Scientist: The target is a gamma-glutamylaminecyclotransferase-like protein from Ostreidae.

Target sequence: MNRIFVYGTLKNSQPNHFRLMDPGTGTTLFVGVGQTVEKYPLVIERSWNMPCLLHVPGTGWLEKGEIYDVDDEKMKFLDYFEDHPEMYTRTLISAEHSKDTRCSNPDSQSSAPKSKETQSNSRSDCWCYFYNDRDSVRDLPHIDVYDSKGEHGLEYDASIDAEFDENKKS

Starting binder: MELEVKRRLAEEVRERLLRVAKRVKTRTAVYLSMKYAREYEEILSTSSEEEAERRLRELVREARRYFAKLISDEEFKRVFGVE

This is the structural model for those sequences.
Amino acid sequence: MNRIFVYGTLKNSQPNHFRLMDPGTGTTLFVGVGQTVEKYPLVIERSWNMPCLLHVPGTGWLEKGEIYDVDDEKMKFLDYFEDHPEMYTRTLISAEHSKDTRCSNPDSQSSAPKSKETQSNSRSDCWCYFYNDRDSVRDLPHIDVYDSKGEHGLEYDASIDAEFDENKKS
Amino acid sequence: MELEVKRRLAEEVRERLLRVAKRVKTRTAVYLSMKYAREYEEILSTSSEEEAERRLRELVREARRYFAKLISDEEFKRVFGVE
Repeated sequence: MNRIFVYGTLKNSQPNHFRLMDPGTGTTLFVGVGQTVEKYPLVIERSWNMPCLLHVPGTGWLEKGEIYDVDDEKMKFLDYFEDHPEMYTRTLISAEHSKDTRCSNPDSQSSAPKSKETQSNSRSDCWCYFYNDRDSVRDLPHIDVYDSKGEHGLEYDASIDAEFDENKKS
Repeated sequence: MELEVKRRLAEEVRERLLRVAKRVKTRTAVYLSMKYAREYEEILSTSSEEEAERRLRELVREARRYFAKLISDEEFKRVFGVE
């Protein structure tokens, strides 16, 4: 299994989440929510309102996102979907995993409280897809969390993905 | 430029760009082809003739840099109808 951090349209409730969870392209297990240990700029580009994370550590915000474990088949699919390494480059980052106290333990019962003895969240190394064309988006506002239907009014335009899917079938 | 000529030109460029995307098949090719097809059509539909010529020269110059990794310069010239 490969651990990934997703911050954009692949997150739960976002337009491409169904691609991440599709069993036809491999196995994906949700691990939890978290955020990056380093700051990175996250912007929304203006052609399709696509979220773009930039590998400029120390600038922007600690990015909120989601952590998944994926098999090698799913990782190959994600590299294909993100057009790695041409459009996005995946890089290992450190993410801090937030604990969800409502998480059930299937072993016996969920009555065992989540450990609170740690005053910090756990960290893990995650693959993360960074947008390559930094100059094209350099002057756009930085955000700390992505929501396609957020206050910014820049709802993701999925027509690019529909065309991409159609071209794959030919 | 006549309205009919503008419409036909935009349609031809769009179709050639979409053919590039269908042949190359990567997300980058789709992204760039659809981006420049939209911008080309937008410039022709919203600008005066002189302003359109200026904006299209700038658009083609920008597009040449991006498409250099995807198609030959000869094909690029055919797609955009340029020298």

Colleague: All structures and outcomes here are computed, not measured, with each design judged at its predicted interface.

Scientist: What does Y31K, in the binder's second helix, do?

Colleague: The modelled interaction gets much weaker, with no reliable pose. The parent's tyrosine hydrogen-bonds to target Glu45 and rests against Trp48, Met50, Met87 and Ile160. That largely nonpolar patch probably suits a charge poorly.

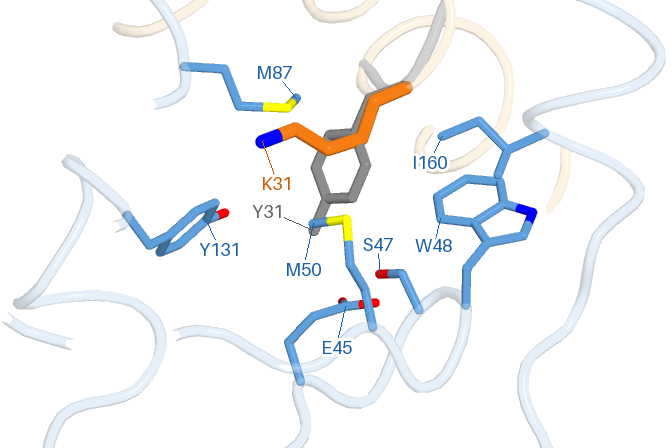
Y31K overlaid on the parent's pose near target Trp48, Met50 and Met87, with the old side chain gray, the new one orange and target residues blue. Here and below, any dashes link polar atoms that lie close in one sampled model; only those that persist from model to model count as bonds in the text.

Scientist: And R27Y, in the same helix?

Colleague: It comes out far behind in the prediction and cannot be placed confidently. Arginine forms salt bridges with target Glu82 and Asp161, hydrogen-bonds to Tyr156, and lies against Phe81, Met87 and Phe164. Tyrosine could offer packing, but not the seemingly important charge.

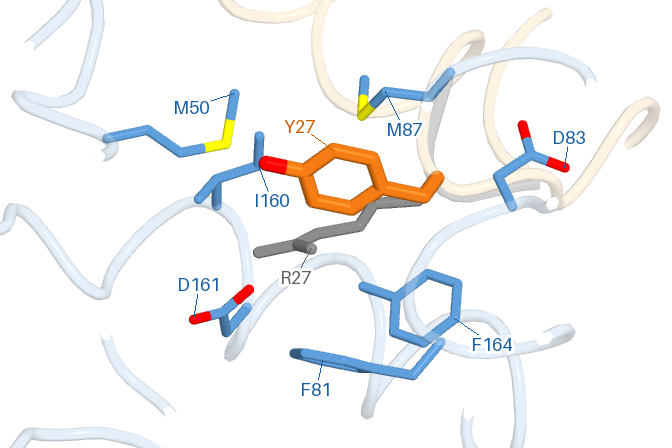
R27Y overlaid on the parent's pose near target Phe81, Asp161 and Phe164.

Scientist: How about A21L and K22F in the first helix, with Y66R in the third?

Colleague: That is a much poorer predicted binder, without a dependable pose. In the parent, Ala21 and Lys22 contact target Asn167, Lys22 pairs with target Glu163, and Tyr66 hydrogen-bonds to target Asp133. Phenylalanine cannot keep the salt bridge, but any of the changes could be responsible.

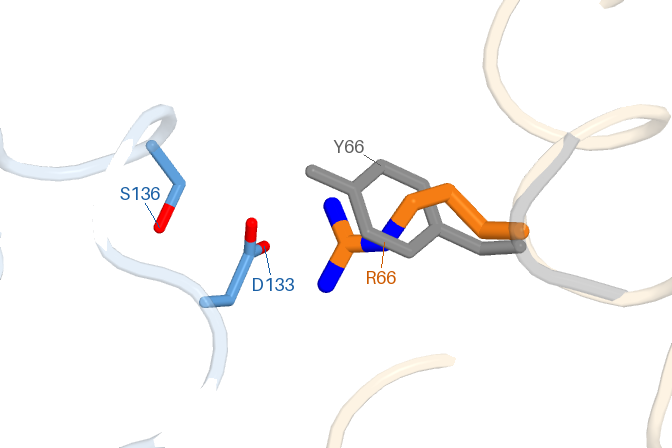
Y66R overlaid on the parent's pose near target Asp133 and Ser136.

Scientist: What happens with L18F, in the first helix?

Colleague: The modelled interaction weakens sharply, leaving the pose uncertain. Leucine only grazes target Glu163, so the contacts don't explain it.

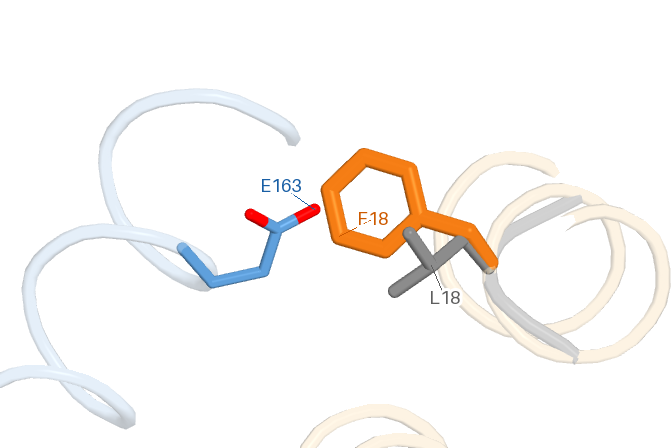
L18F overlaid on the parent's pose near target Glu163.

Scientist: Suppose we combine K25E, in the loop before the second helix, with T28D and Y31D.

Colleague: The design falls far behind in the prediction, with no trustworthy placement. The parent's Lys25 hydrogen-bonds to target Asn167 and Ser170, and its Thr28 to target Asp83. Added acids may be repelled by the target's Asp83, Glu86 and Glu45, though their effects can't be separated.

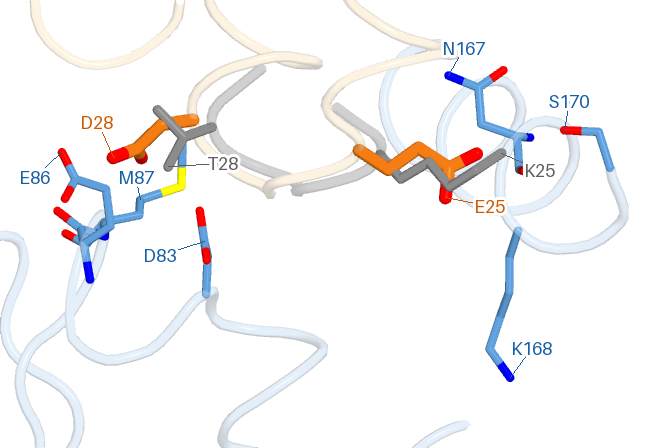
K25E and T28D overlaid on the parent's pose near target Asp83, Glu86 and Asn167.

Scientist: And V30F, M34T and R38K along the second helix?

Colleague: Together they make a far poorer predicted binder. Binder Phe30 additionally reaches target Asn167, but Thr34 loses methionine's packing on target Ile160 and Glu163. Lys38 gives up arginine's hydrogen bond to target Ser47 and salt bridge with Asp157. The binder's hydrogen bonds to Asn167 also disappear. Shortened reach may contribute, but no change is isolated.

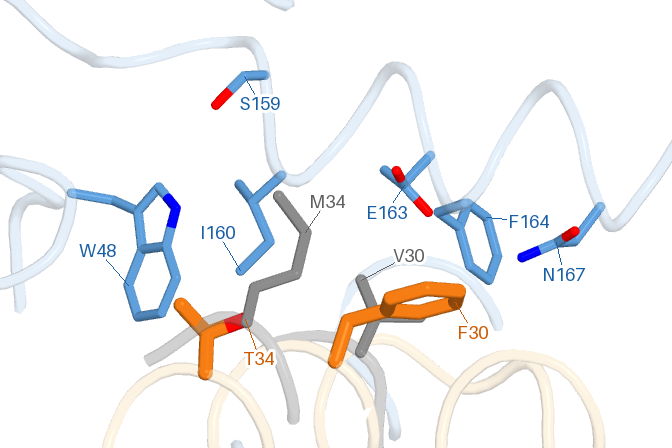
V30F and M34T near target Trp48, Ile160 and Phe164.

Scientist: What about K35I, also in that helix?

Colleague: The modelled interaction gets much weaker. Isoleucine keeps the contact with target Ser47 and adds Trp48, but binder Lys25, Val30 and Tyr66 lose contacts with target Asn167, Phe164 and Asp133, respectively. The local gain may come at the cost of overall fit.

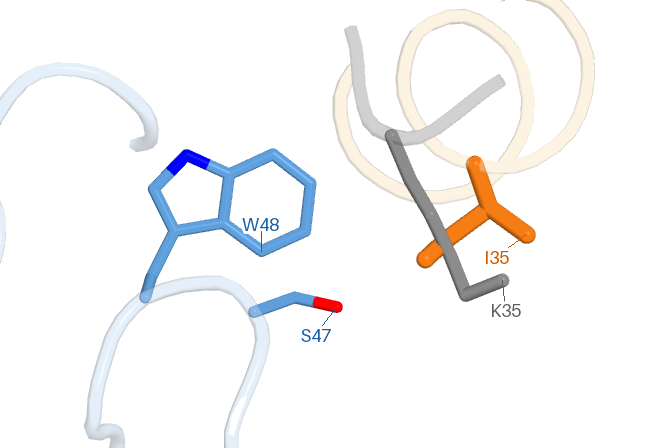
K35I beside target Ser47 and Trp48.

Scientist: How do L18D, V30A and Y31H fare together?

Colleague: They come out well behind in the prediction, and no convincing pose emerges. Alanine would offer less than valine to target Glu163 and Phe164, and histidine is more polar than tyrosine for the methionine patch. The aspartate could also contribute.

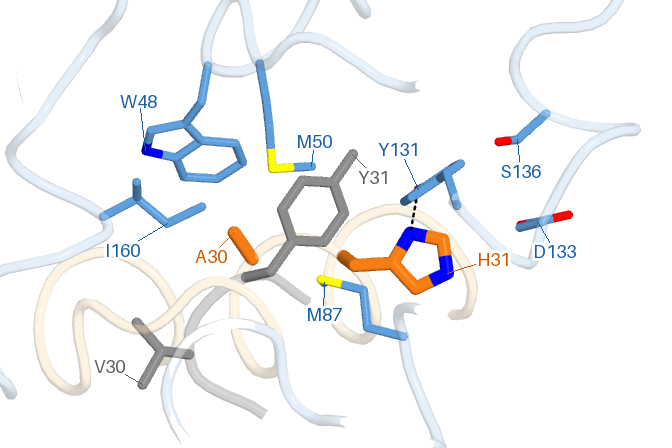
Y31H and V30A near target Trp48, Met50, Met87 and Ile160.

Scientist: What does T26V do in the loop?

Colleague: It yields a much poorer predicted binder with an unresolved pose. Threonine sits against target Asp83. Valine is similar in size, so the missing hydroxyl may matter, though the contacts don't show how.

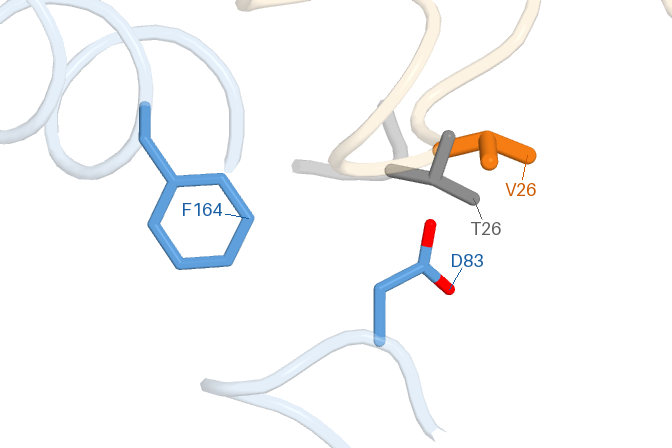
T26V overlaid on the parent's pose near target Asp83 and Phe164.

Scientist: And L18A?

Colleague: The modelled interaction is far weaker. Alanine makes no lasting target contact, and binder Ala21 loses its backbone hydrogen bond to target Asn167. With larger and smaller replacements both faring badly, leucine may help position the first helix.

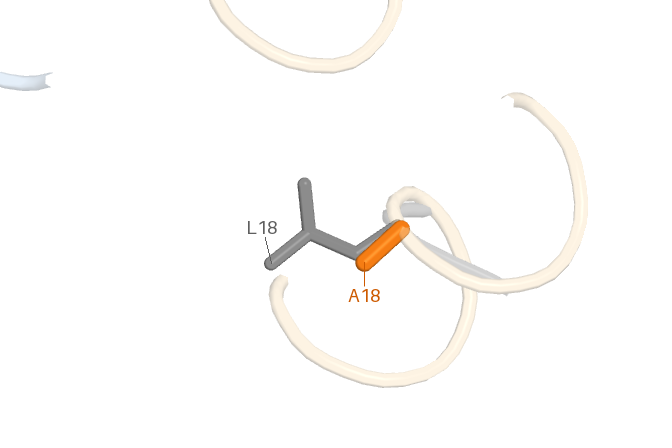
L18A, with the parent overlaid on the new pose and no target residue close enough to draw.

Scientist: What about A21I alone?

Colleague: It lands far behind in the prediction, with no credible pose. Alanine's backbone hydrogen-bonds to target Asn167, and a bulkier side chain might obstruct that close approach.

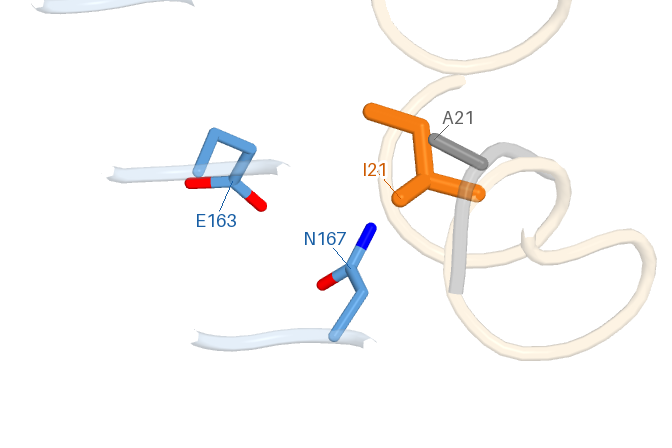
A21I overlaid on the parent's pose near target Glu163 and Asn167.

Scientist: And Y66H?

Colleague: That is a poorer predicted binder. Tyrosine packs against and hydrogen-bonds to target Asp133, whereas the shorter histidine scarcely reaches it. Binder Lys69 also loses its salt bridge with target Glu86.

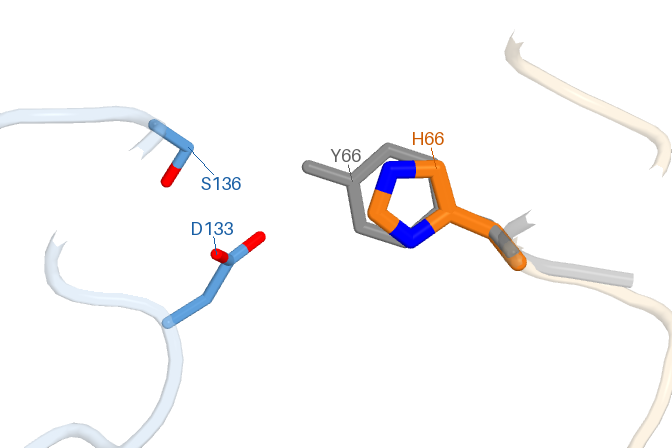
Y66H near target Asp133 and Ser136.

Scientist: What happens with T28Y, early in the second helix?

Colleague: The modelled interaction gets stronger, so this becomes the parent. Threonine's hydrogen bonds to target Asp83 go, but the ring lies across Asp83, Glu86 and Met87. That broader coverage apparently outweighs both those bonds and the packing lost between binder Arg27 and target Met87, and binder Lys69 and target Glu86.

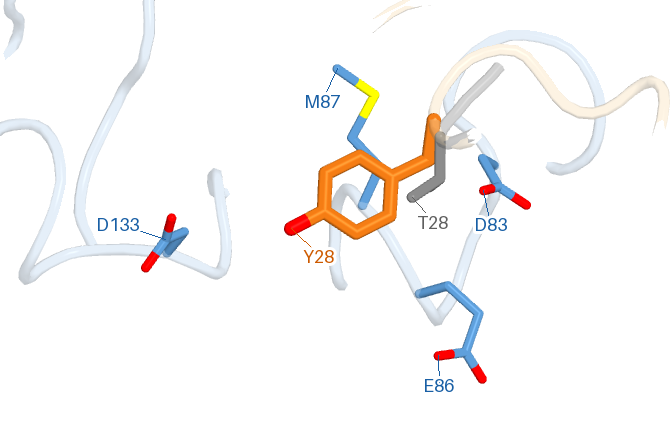
T28Y near target Asp83, Glu86 and Met87.

Scientist: How about K25N, Y31I and, at the binder's end, E83R?

Colleague: This design comes out ahead in the prediction, and all three changes carry forward. Binder Ile31 drops tyrosine's bond to target Glu45, but packs against Met50, Met87 and Ile160 while its backbone hydrogen-bonds to Trp48. Binder Arg27 regains target Met87 and bonds to Phe81's backbone.

Binder Asn25 loses lysine's hydrogen bonds, Ala21 loses its own, and position 83 has no stable contact before or after. A snugger nonpolar fit at 31 is plausible, but the credit can't be assigned.

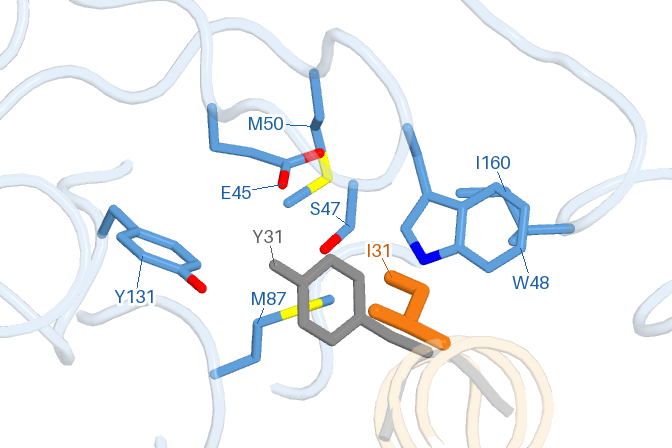
Y31I near target Trp48, Met50, Met87 and Ile160.

Scientist: What follows from A21S, I31K and K35Y?

Colleague: A much weaker modelled interaction. Binder Lys31 hydrogen-bonds to target Tyr131 but loses Met87, Ile160 and the backbone bond to Trp48. Binder Tyr35 keeps only target Trp48, Arg38 loses its bond to target Ser47, and Ser21, like alanine, just brushes target Asn167. Charge at 31 is suspect, given Y31K, though it isn't isolated here.

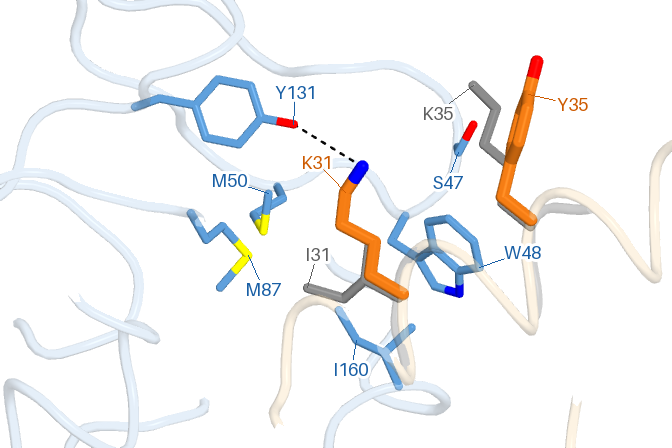
I31K and K35Y near target Ser47, Trp48 and Met50.

Scientist: And Y28K, I31Y and M34S?

Colleague: The result is a far poorer predicted binder, and its pose shifts. Binder Lys28 trades the ring's packing for a salt bridge with target Asp83, while Tyr31 moves toward target Glu86, Tyr131 and Asp133. Binder Ser34 loses all of methionine's packing, including target Trp48 and Ile160. Tyrosine was tolerated at 31 before, so the losses at 28 and 34 may be what unseats the helix.

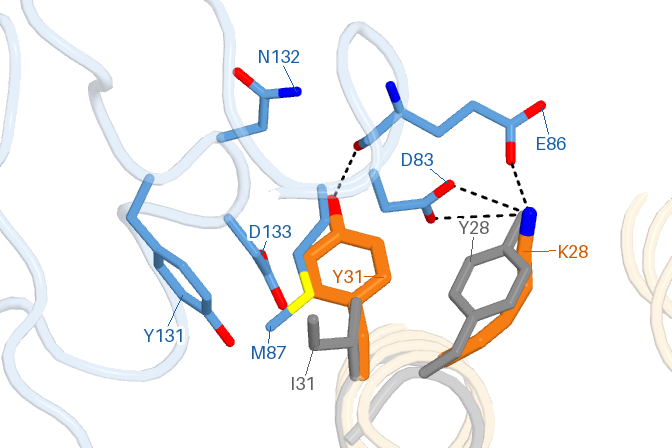
I31Y and Y28K near target Asp83, Glu86 and Tyr131, with the parent overlaid on the new pose.

Scientist: What does I31V do?

Colleague: It comes out about level in the prediction, and the parent stays. Valine keeps the backbone bond to target Trp48 and the packing on Ile160, but loses Met50 and Met87. Those methionine contacts seem dispensable at this position.

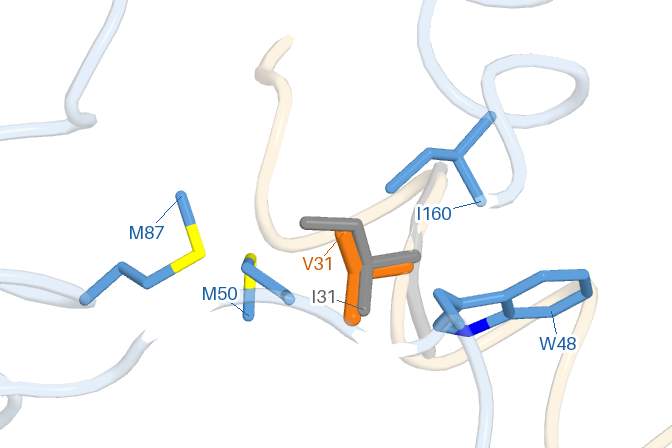
I31V near target Trp48, Met50, Met87 and Ile160.

Scientist: Which design is best overall?

Colleague: The one carrying K25N, T28Y, Y31I and E83R. It is a far better predicted binder than the start, with a confidently modelled interface.

Final binder: MELEVKRRLAEEVRERLLRVAKRVNTRYAVILSMKYAREYEEILSTSSEEEAERRLRELVREARRYFAKLISDEEFKRVFGVR

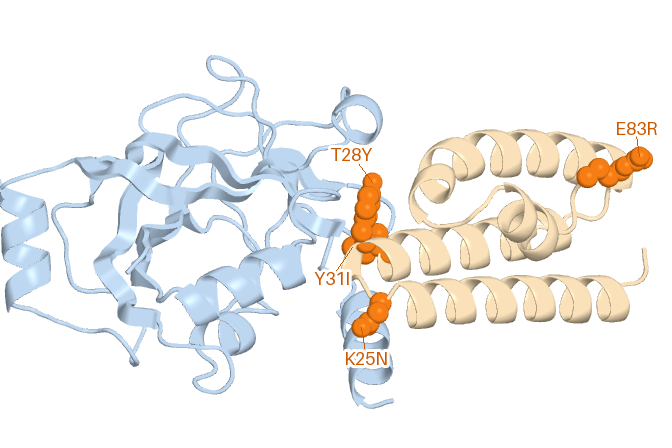
The final complex, with the target pale blue, the binder pale orange and side chains differing from the start as orange spheres.

Scientist: So what does this target want from a binder?

Colleague: The predictions favor an interface carried by the binder's second helix. They favor arginine at 27 for the target's acidic and aromatic site, tyrosine at 28 across target Asp83, Glu86 and Met87, and isoleucine or valine at 31 against target Ile160. Binder Val30, Met34 and Arg38 complete that face, though they were only changed in combinations. Around it, the predictions favor keeping binder Leu18, Ala21, Thr26, Lys35 and Tyr66.

They disfavor charge at 31, removing the charge at 27, bulk at 21 and resizing 18. Less certainly, they also disfavor added acids facing the target's own and short polar residues at 34.